Interviewer: The target is a bacterial PIN domain nuclease, with the sequence MYLIDTNVLSELVKKNPDPNFMAKLRTTPTDALFSASICIMELRYGALKRGNPADLWTKIEQQILPRIRILPFSYKEAMEAGNLIHYLYSIGQPIGIEDIMIASIALSNGLTVVSANTKHFSRVPGLKTENWFQ

The starting minibinder is MNEEELEAMRFFAEAILRSVRRSSGDSKERAKFRLEFGFNFFSSYGLFEEDPELKRKYEEALS

Designer: All structures and binding outcomes here are computed, not measured.

Interviewer: Binder F12 rests against target F73, A78, A81, I85 and M101. Would F12Y hurt the binder's grip?

Designer: Yes, it is predicted to weaken binding, and no reliable pose emerges. The added hydroxyl probably finds no partner in this nonpolar pocket.

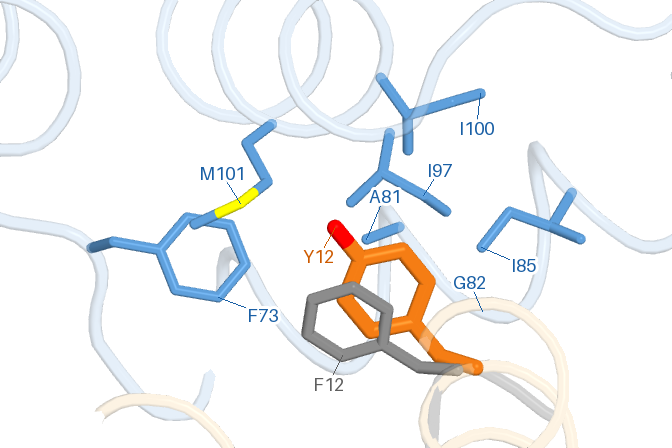
F12Y overlaid on the earlier pose near target F73, I85 and M101, with the old side chain gray, the new one orange and target residues blue. Each close-up shows one of several predicted models, with close polar atoms joined by dashes; only those that persist from model to model count as bonds in the text.

Interviewer: Binder E29 hydrogen-bonds to target Y45 and forms a salt bridge with target K49. Does E29R outperform the reference, our best design so far?

Designer: No, it underperforms in the prediction, and its placement is uncertain. Reversing the charge likely turns attraction to that lysine into repulsion.

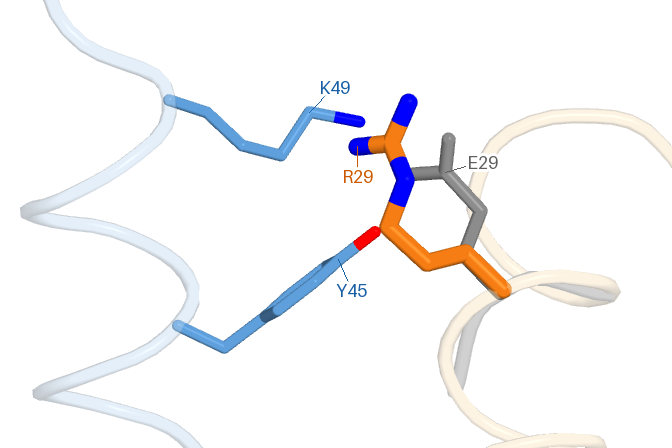
E29R overlaid on the earlier pose, with target Y45 and K49.

Interviewer: Back in the pocket around binder F12, should F12M be considered a downgrade?

Designer: Yes, a predicted downgrade, with no dependable pose. Methionine is nonpolar too, so the pocket may also need the shape of a flat ring.

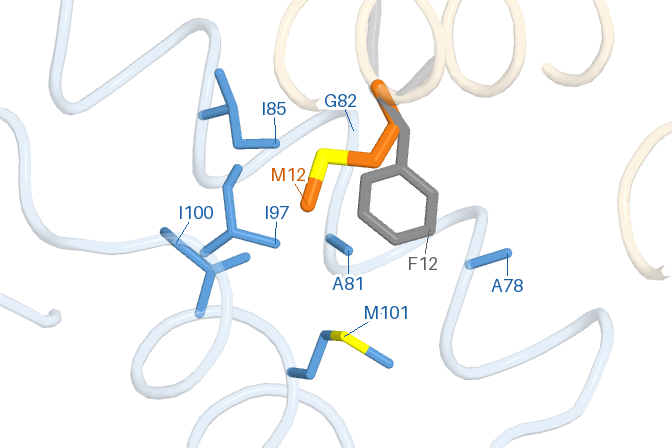
F12M overlaid on the earlier pose, with target A78, I85 and M101.

Interviewer: Binder R18 only grazes target I85. Does R18F make this a weaker binder?

Designer: Yes, weaker in the model, which cannot place it with confidence. So marginal a contact doesn't explain the loss.

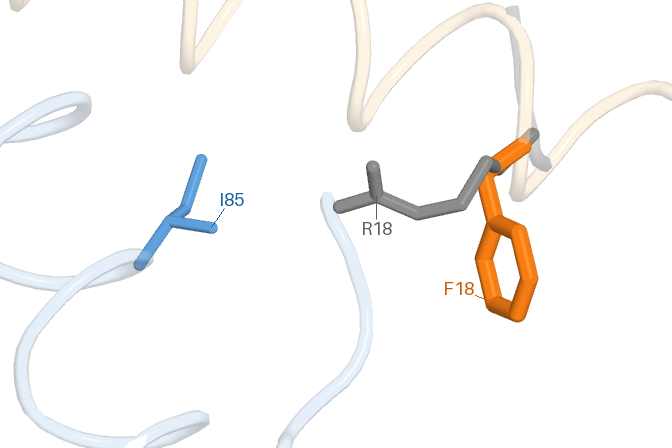
R18F overlaid on the earlier pose, with target I85.

Interviewer: Would F12K, replacing the binder's ring beside target F73 and I85, hurt its grip?

Designer: Yes, binding is expected to weaken, and the pose is unresolved. Burying a charge among nonpolar side chains is probably costly.

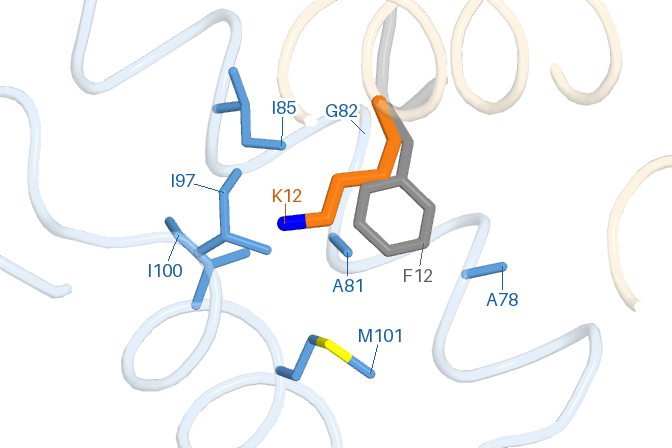
F12K overlaid on the earlier pose, with target A81, I85 and M101.

Interviewer: Binder R34 lies against target I97 and forms a salt bridge with target E98. Does R34Q outperform the reference?

Designer: No, it is predicted to underperform, without a trustworthy pose. Glutamine gives up the salt bridge and probably offers too little packing in return.

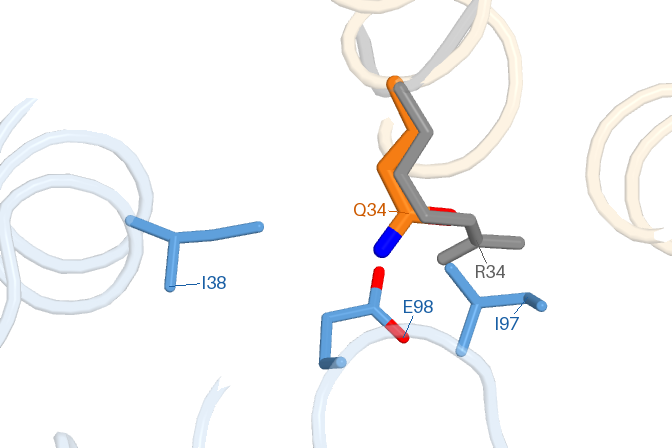
R34Q overlaid on the earlier pose, with target I97 and E98.

Interviewer: Is R34Y, replacing that same partner of target I97 and E98, a downgrade?

Designer: No, a large predicted upgrade, and it becomes the reference. The tyrosine packs against target I38, E42, I97, E98 and M101 and hydrogen-bonds to E42. A broad ring with a polar tip seems to suit this mixed surface well enough to outweigh the lost salt bridge.

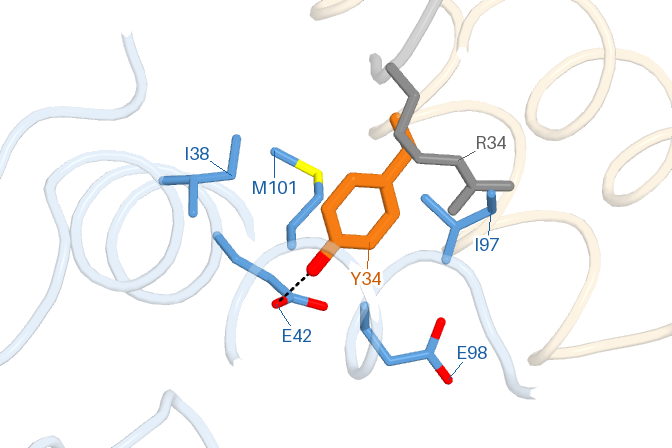
R34Y with target I38, E42, I97, E98 and M101.

Interviewer: Binder F37 touches target I38, F73 and M101, and binder F41 touches target F73, S74 and A78. Do F37I and F41Y together make it a weaker binder?

Designer: Yes, far weaker by prediction, with no convincing pose. Isoleucine may underfill one site, or the hydroxyl may crowd the other; the pair doesn't tell us which.

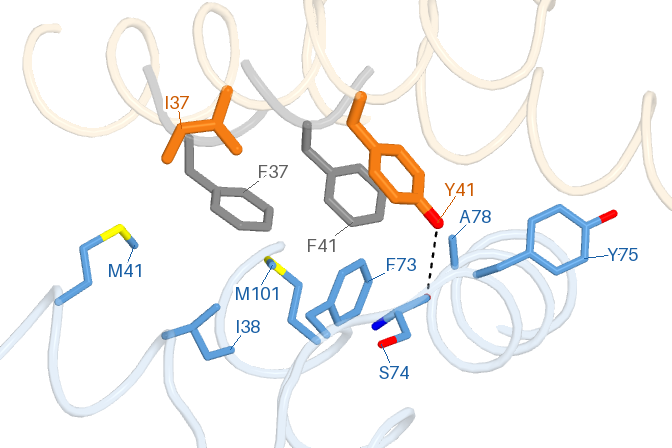
F37I and F41Y with target F73, S74, A78 and M101.

Interviewer: Binder E5 sits against target Y75 and M79, hydrogen-bonding to Y75. Would E5F hurt the grip?

Designer: Yes, predicted binding drops sharply, and the pose becomes uncertain. Phenylalanine cannot keep that hydrogen bond and may be too bulky here.

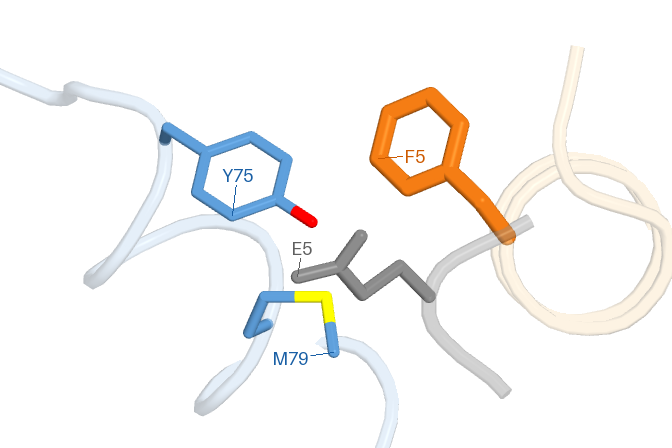
E5F with target Y75 and M79.

Interviewer: Binder A8 contacts target M79 and G82. Does A8L outperform the reference?

Designer: It does in the prediction, so we carry it forward alongside R34Y. Leucine keeps both contacts and reaches target N83. Glycine has no side chain, which probably leaves room that leucine fills better than alanine.

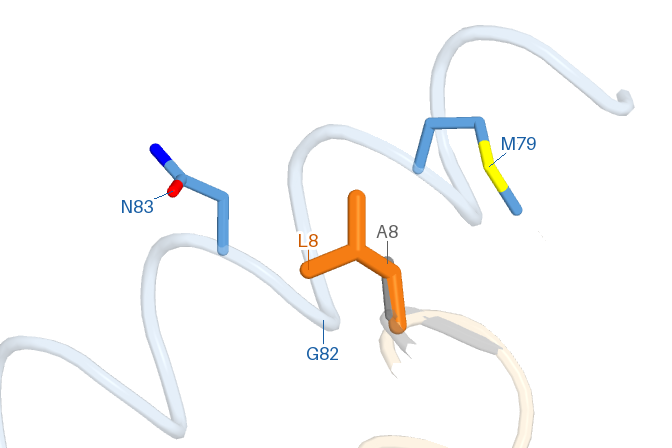
A8L with target M79, G82 and N83.

Interviewer: Binder R30 forms salt bridges with target E42 and E98, while binder F41 rests on target F73, S74 and A78. Is R30H with F41M a downgrade?

Designer: Yes, a large predicted downgrade, lacking a reliable pose. Histidine is shorter and mostly neutral, and methionine gives up a ring. Either could be responsible.

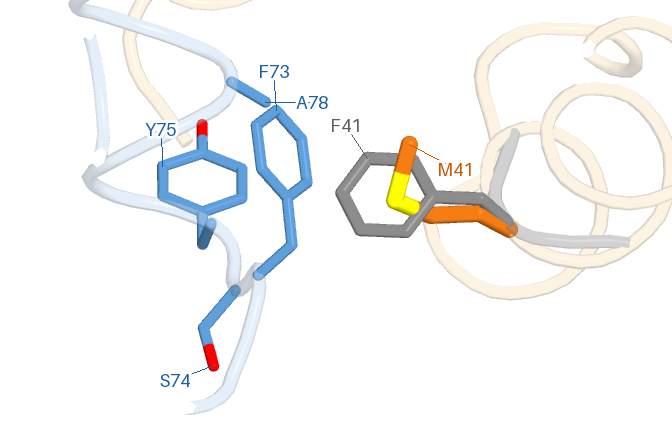
The F41M mutation of this pair overlaid on the earlier pose, with target F73, S74 and A78.

Interviewer: Binder F33 covers target I38, M41, E42 and Y45, and binder F37 meets target I38, F73 and M101. Does F33N with F37L weaken binding?

Designer: Yes, the model makes it much weaker and finds no dependable placement. Losing both rings, one to a small polar residue, likely removes too much nonpolar packing, though neither mutation is isolated.

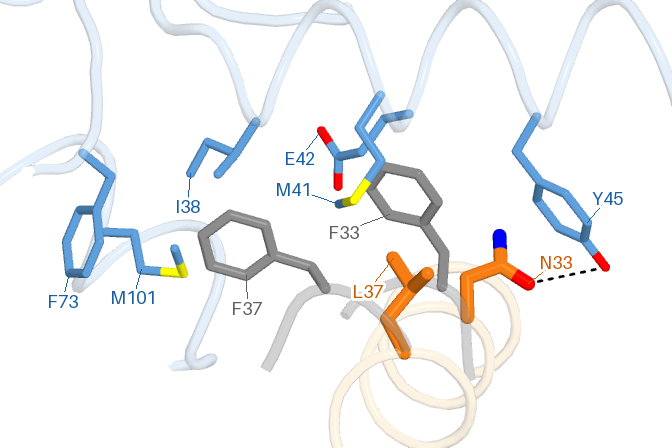
F33N and F37L with target M41, Y45, F73 and M101.

Interviewer: Would R30L alone, replacing the binder's link to target E42 and E98, hurt its grip?

Designer: Yes, severely in the prediction, leaving the pose in doubt. This acidic patch appears to want a long, positive side chain, which also fits the design containing R30H.

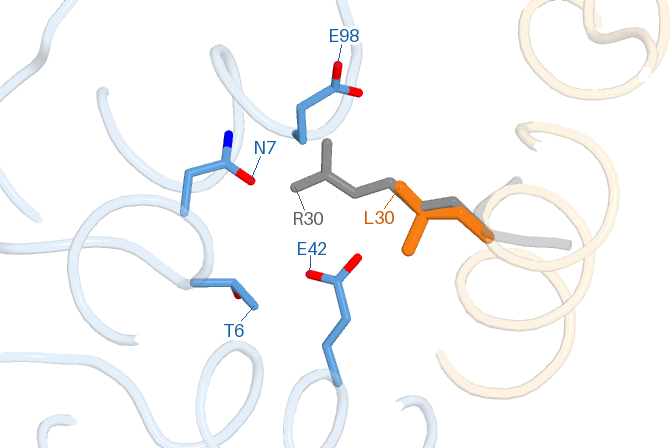
R30L overlaid on the earlier pose, with target E42 and E98.

Interviewer: M1, at the binder's tip, leans on target Y75. Does M1Y outperform the reference?

Designer: No, it is predicted to underperform. The tyrosine still touches target Y75, and binder E29 gains contact with target K49, so the contacts don't account for the decline.

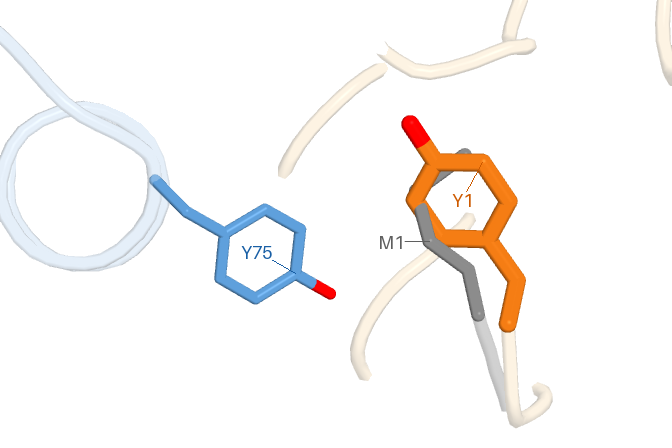
M1Y with target Y75.

Interviewer: Binder F33 and F37 span the target surface from M41 and Y45 to F73 and M101. Is F33Y with F37Y a downgrade?

Designer: Yes, a steep one as modelled, with no credible pose. Both rings remain, so one or both hydroxyls probably crowd the interface or end up buried without a partner.

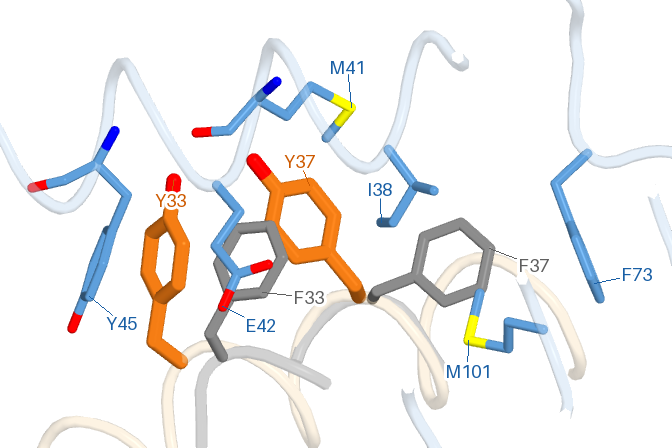
F33Y and F37Y with target M41, Y45, F73 and M101.

Interviewer: Binder F12 still occupies the pocket by target F73, I85 and M101. With R34Y and A8L in place, does F12K make it a weaker binder?

Designer: Yes, far weaker in the prediction, again without a settled pose. The gains elsewhere apparently cannot offset a charge in this pocket.

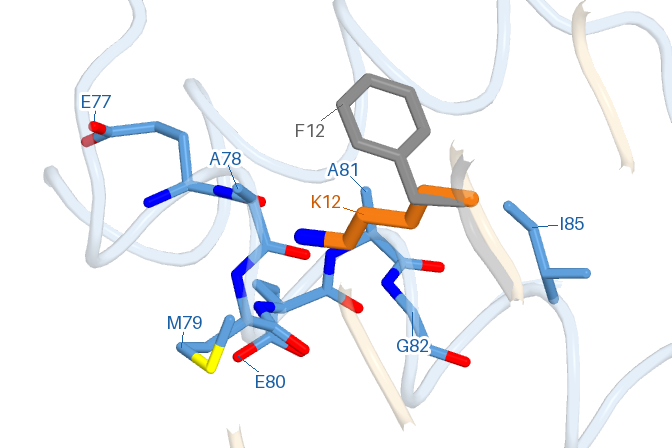
F12K overlaid on the earlier pose, with target A78, A81 and I85.

Interviewer: Binder Y34 packs among target I38, I97, E98 and M101 and hydrogen-bonds to target E42. Would Y34F hurt the grip?

Designer: Yes, predicted binding falls greatly, and no reliable pose remains. Only the hydroxyl is removed, which suggests that the bond to E42 is central to tyrosine's advantage.

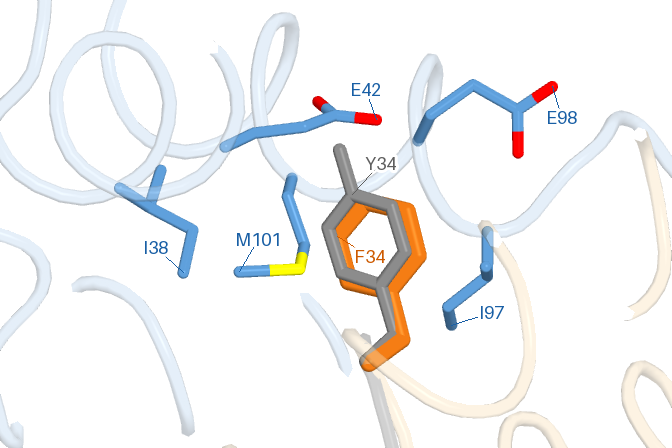
Y34F overlaid on the earlier pose, with target E42, E98 and M101.

Interviewer: Binder F11 touches target G82 and H86, and binder F33 touches target I38, M41, E42 and Y45. Does F11N with F33L outperform the reference?

Designer: Yes, it is predicted to, and becomes the new reference. Binder N11 keeps only target G82, and binder L33 keeps target M41 and Y45. Binder R30 trades packing on target E98 for target Y45, binder Y34 gains target M41, and binder F37 loses target I38. A smaller, still nonpolar residue at 33 may let its neighbors settle, but neither mutation can be credited alone.

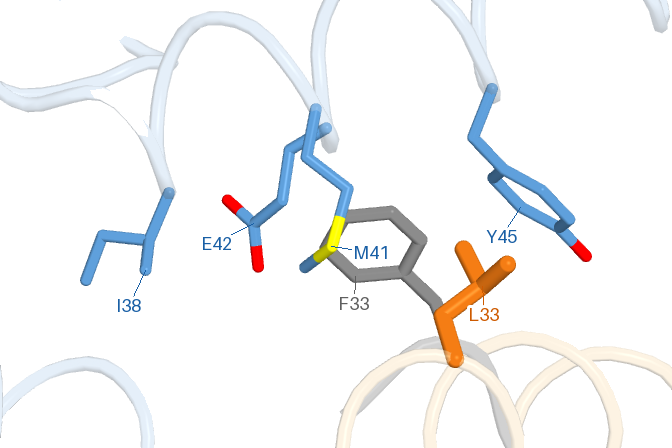
The F33L mutation of this pair, with target I38, M41, E42 and Y45.

Interviewer: The binder's own Y45 packs against target Y75 and hydrogen-bonds to its backbone. Is Y45N a downgrade?

Designer: No, essentially a lateral move in the prediction, so the reference stays. The asparagine makes no lasting target contact, and binder E5 loses its packing on target Y75. These contacts seem dispensable.

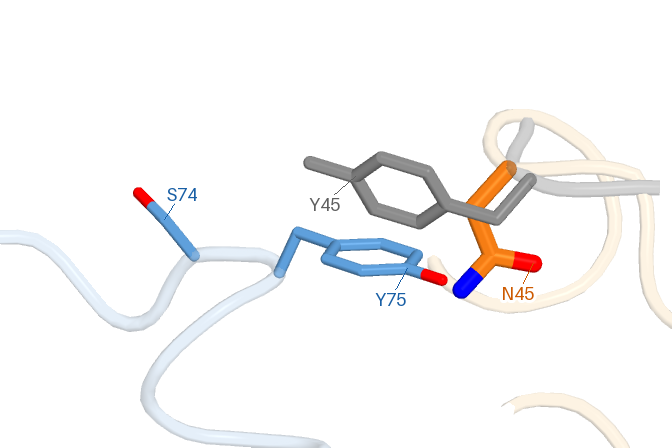
Y45N with target S74 and Y75.

Interviewer: Which design is best overall?

Designer: The one carrying A8L, F11N, F33L and R34Y. It is predicted to bind far better than the start, with a confidently modelled interface. Its sequence is MNEEELELMRNFAEAILRSVRRSSGDSKERAKLYLEFGFNFFSSYGLFEEDPELKRKYEEALS

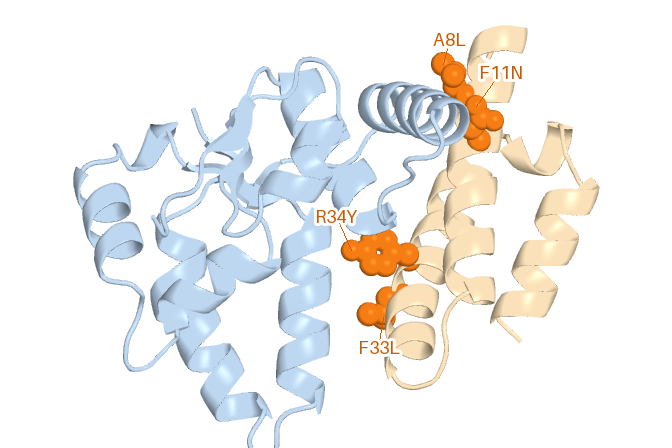
The final complex, with the target pale blue, the binder pale orange and side chains that differ from the start as orange spheres.

Interviewer: What does this target want from a binder?

Designer: The predictions favor a nonpolar core with precisely placed polar partners. On the binder's first helix, they favor phenylalanine at 12, in the pocket by target F73, I85 and M101; leucine at 8, over target M79 and G82; and glutamate at 5, bonding to target Y75.

On the second helix, they favor arginine at 30 and tyrosine at 34, both engaging target E42. Leucine serves at binder position 33, and keeping phenylalanines at 37 and 41, beside target F73, looks safest, although those three positions were only changed in paired mutations. Binder positions 11 and 45 can do without rings.

The predictions argue against a charge, a hydroxyl or a flexible chain at binder position 12, a positive charge facing target K49, and purely nonpolar replacements at binder positions 5, 30 and 34.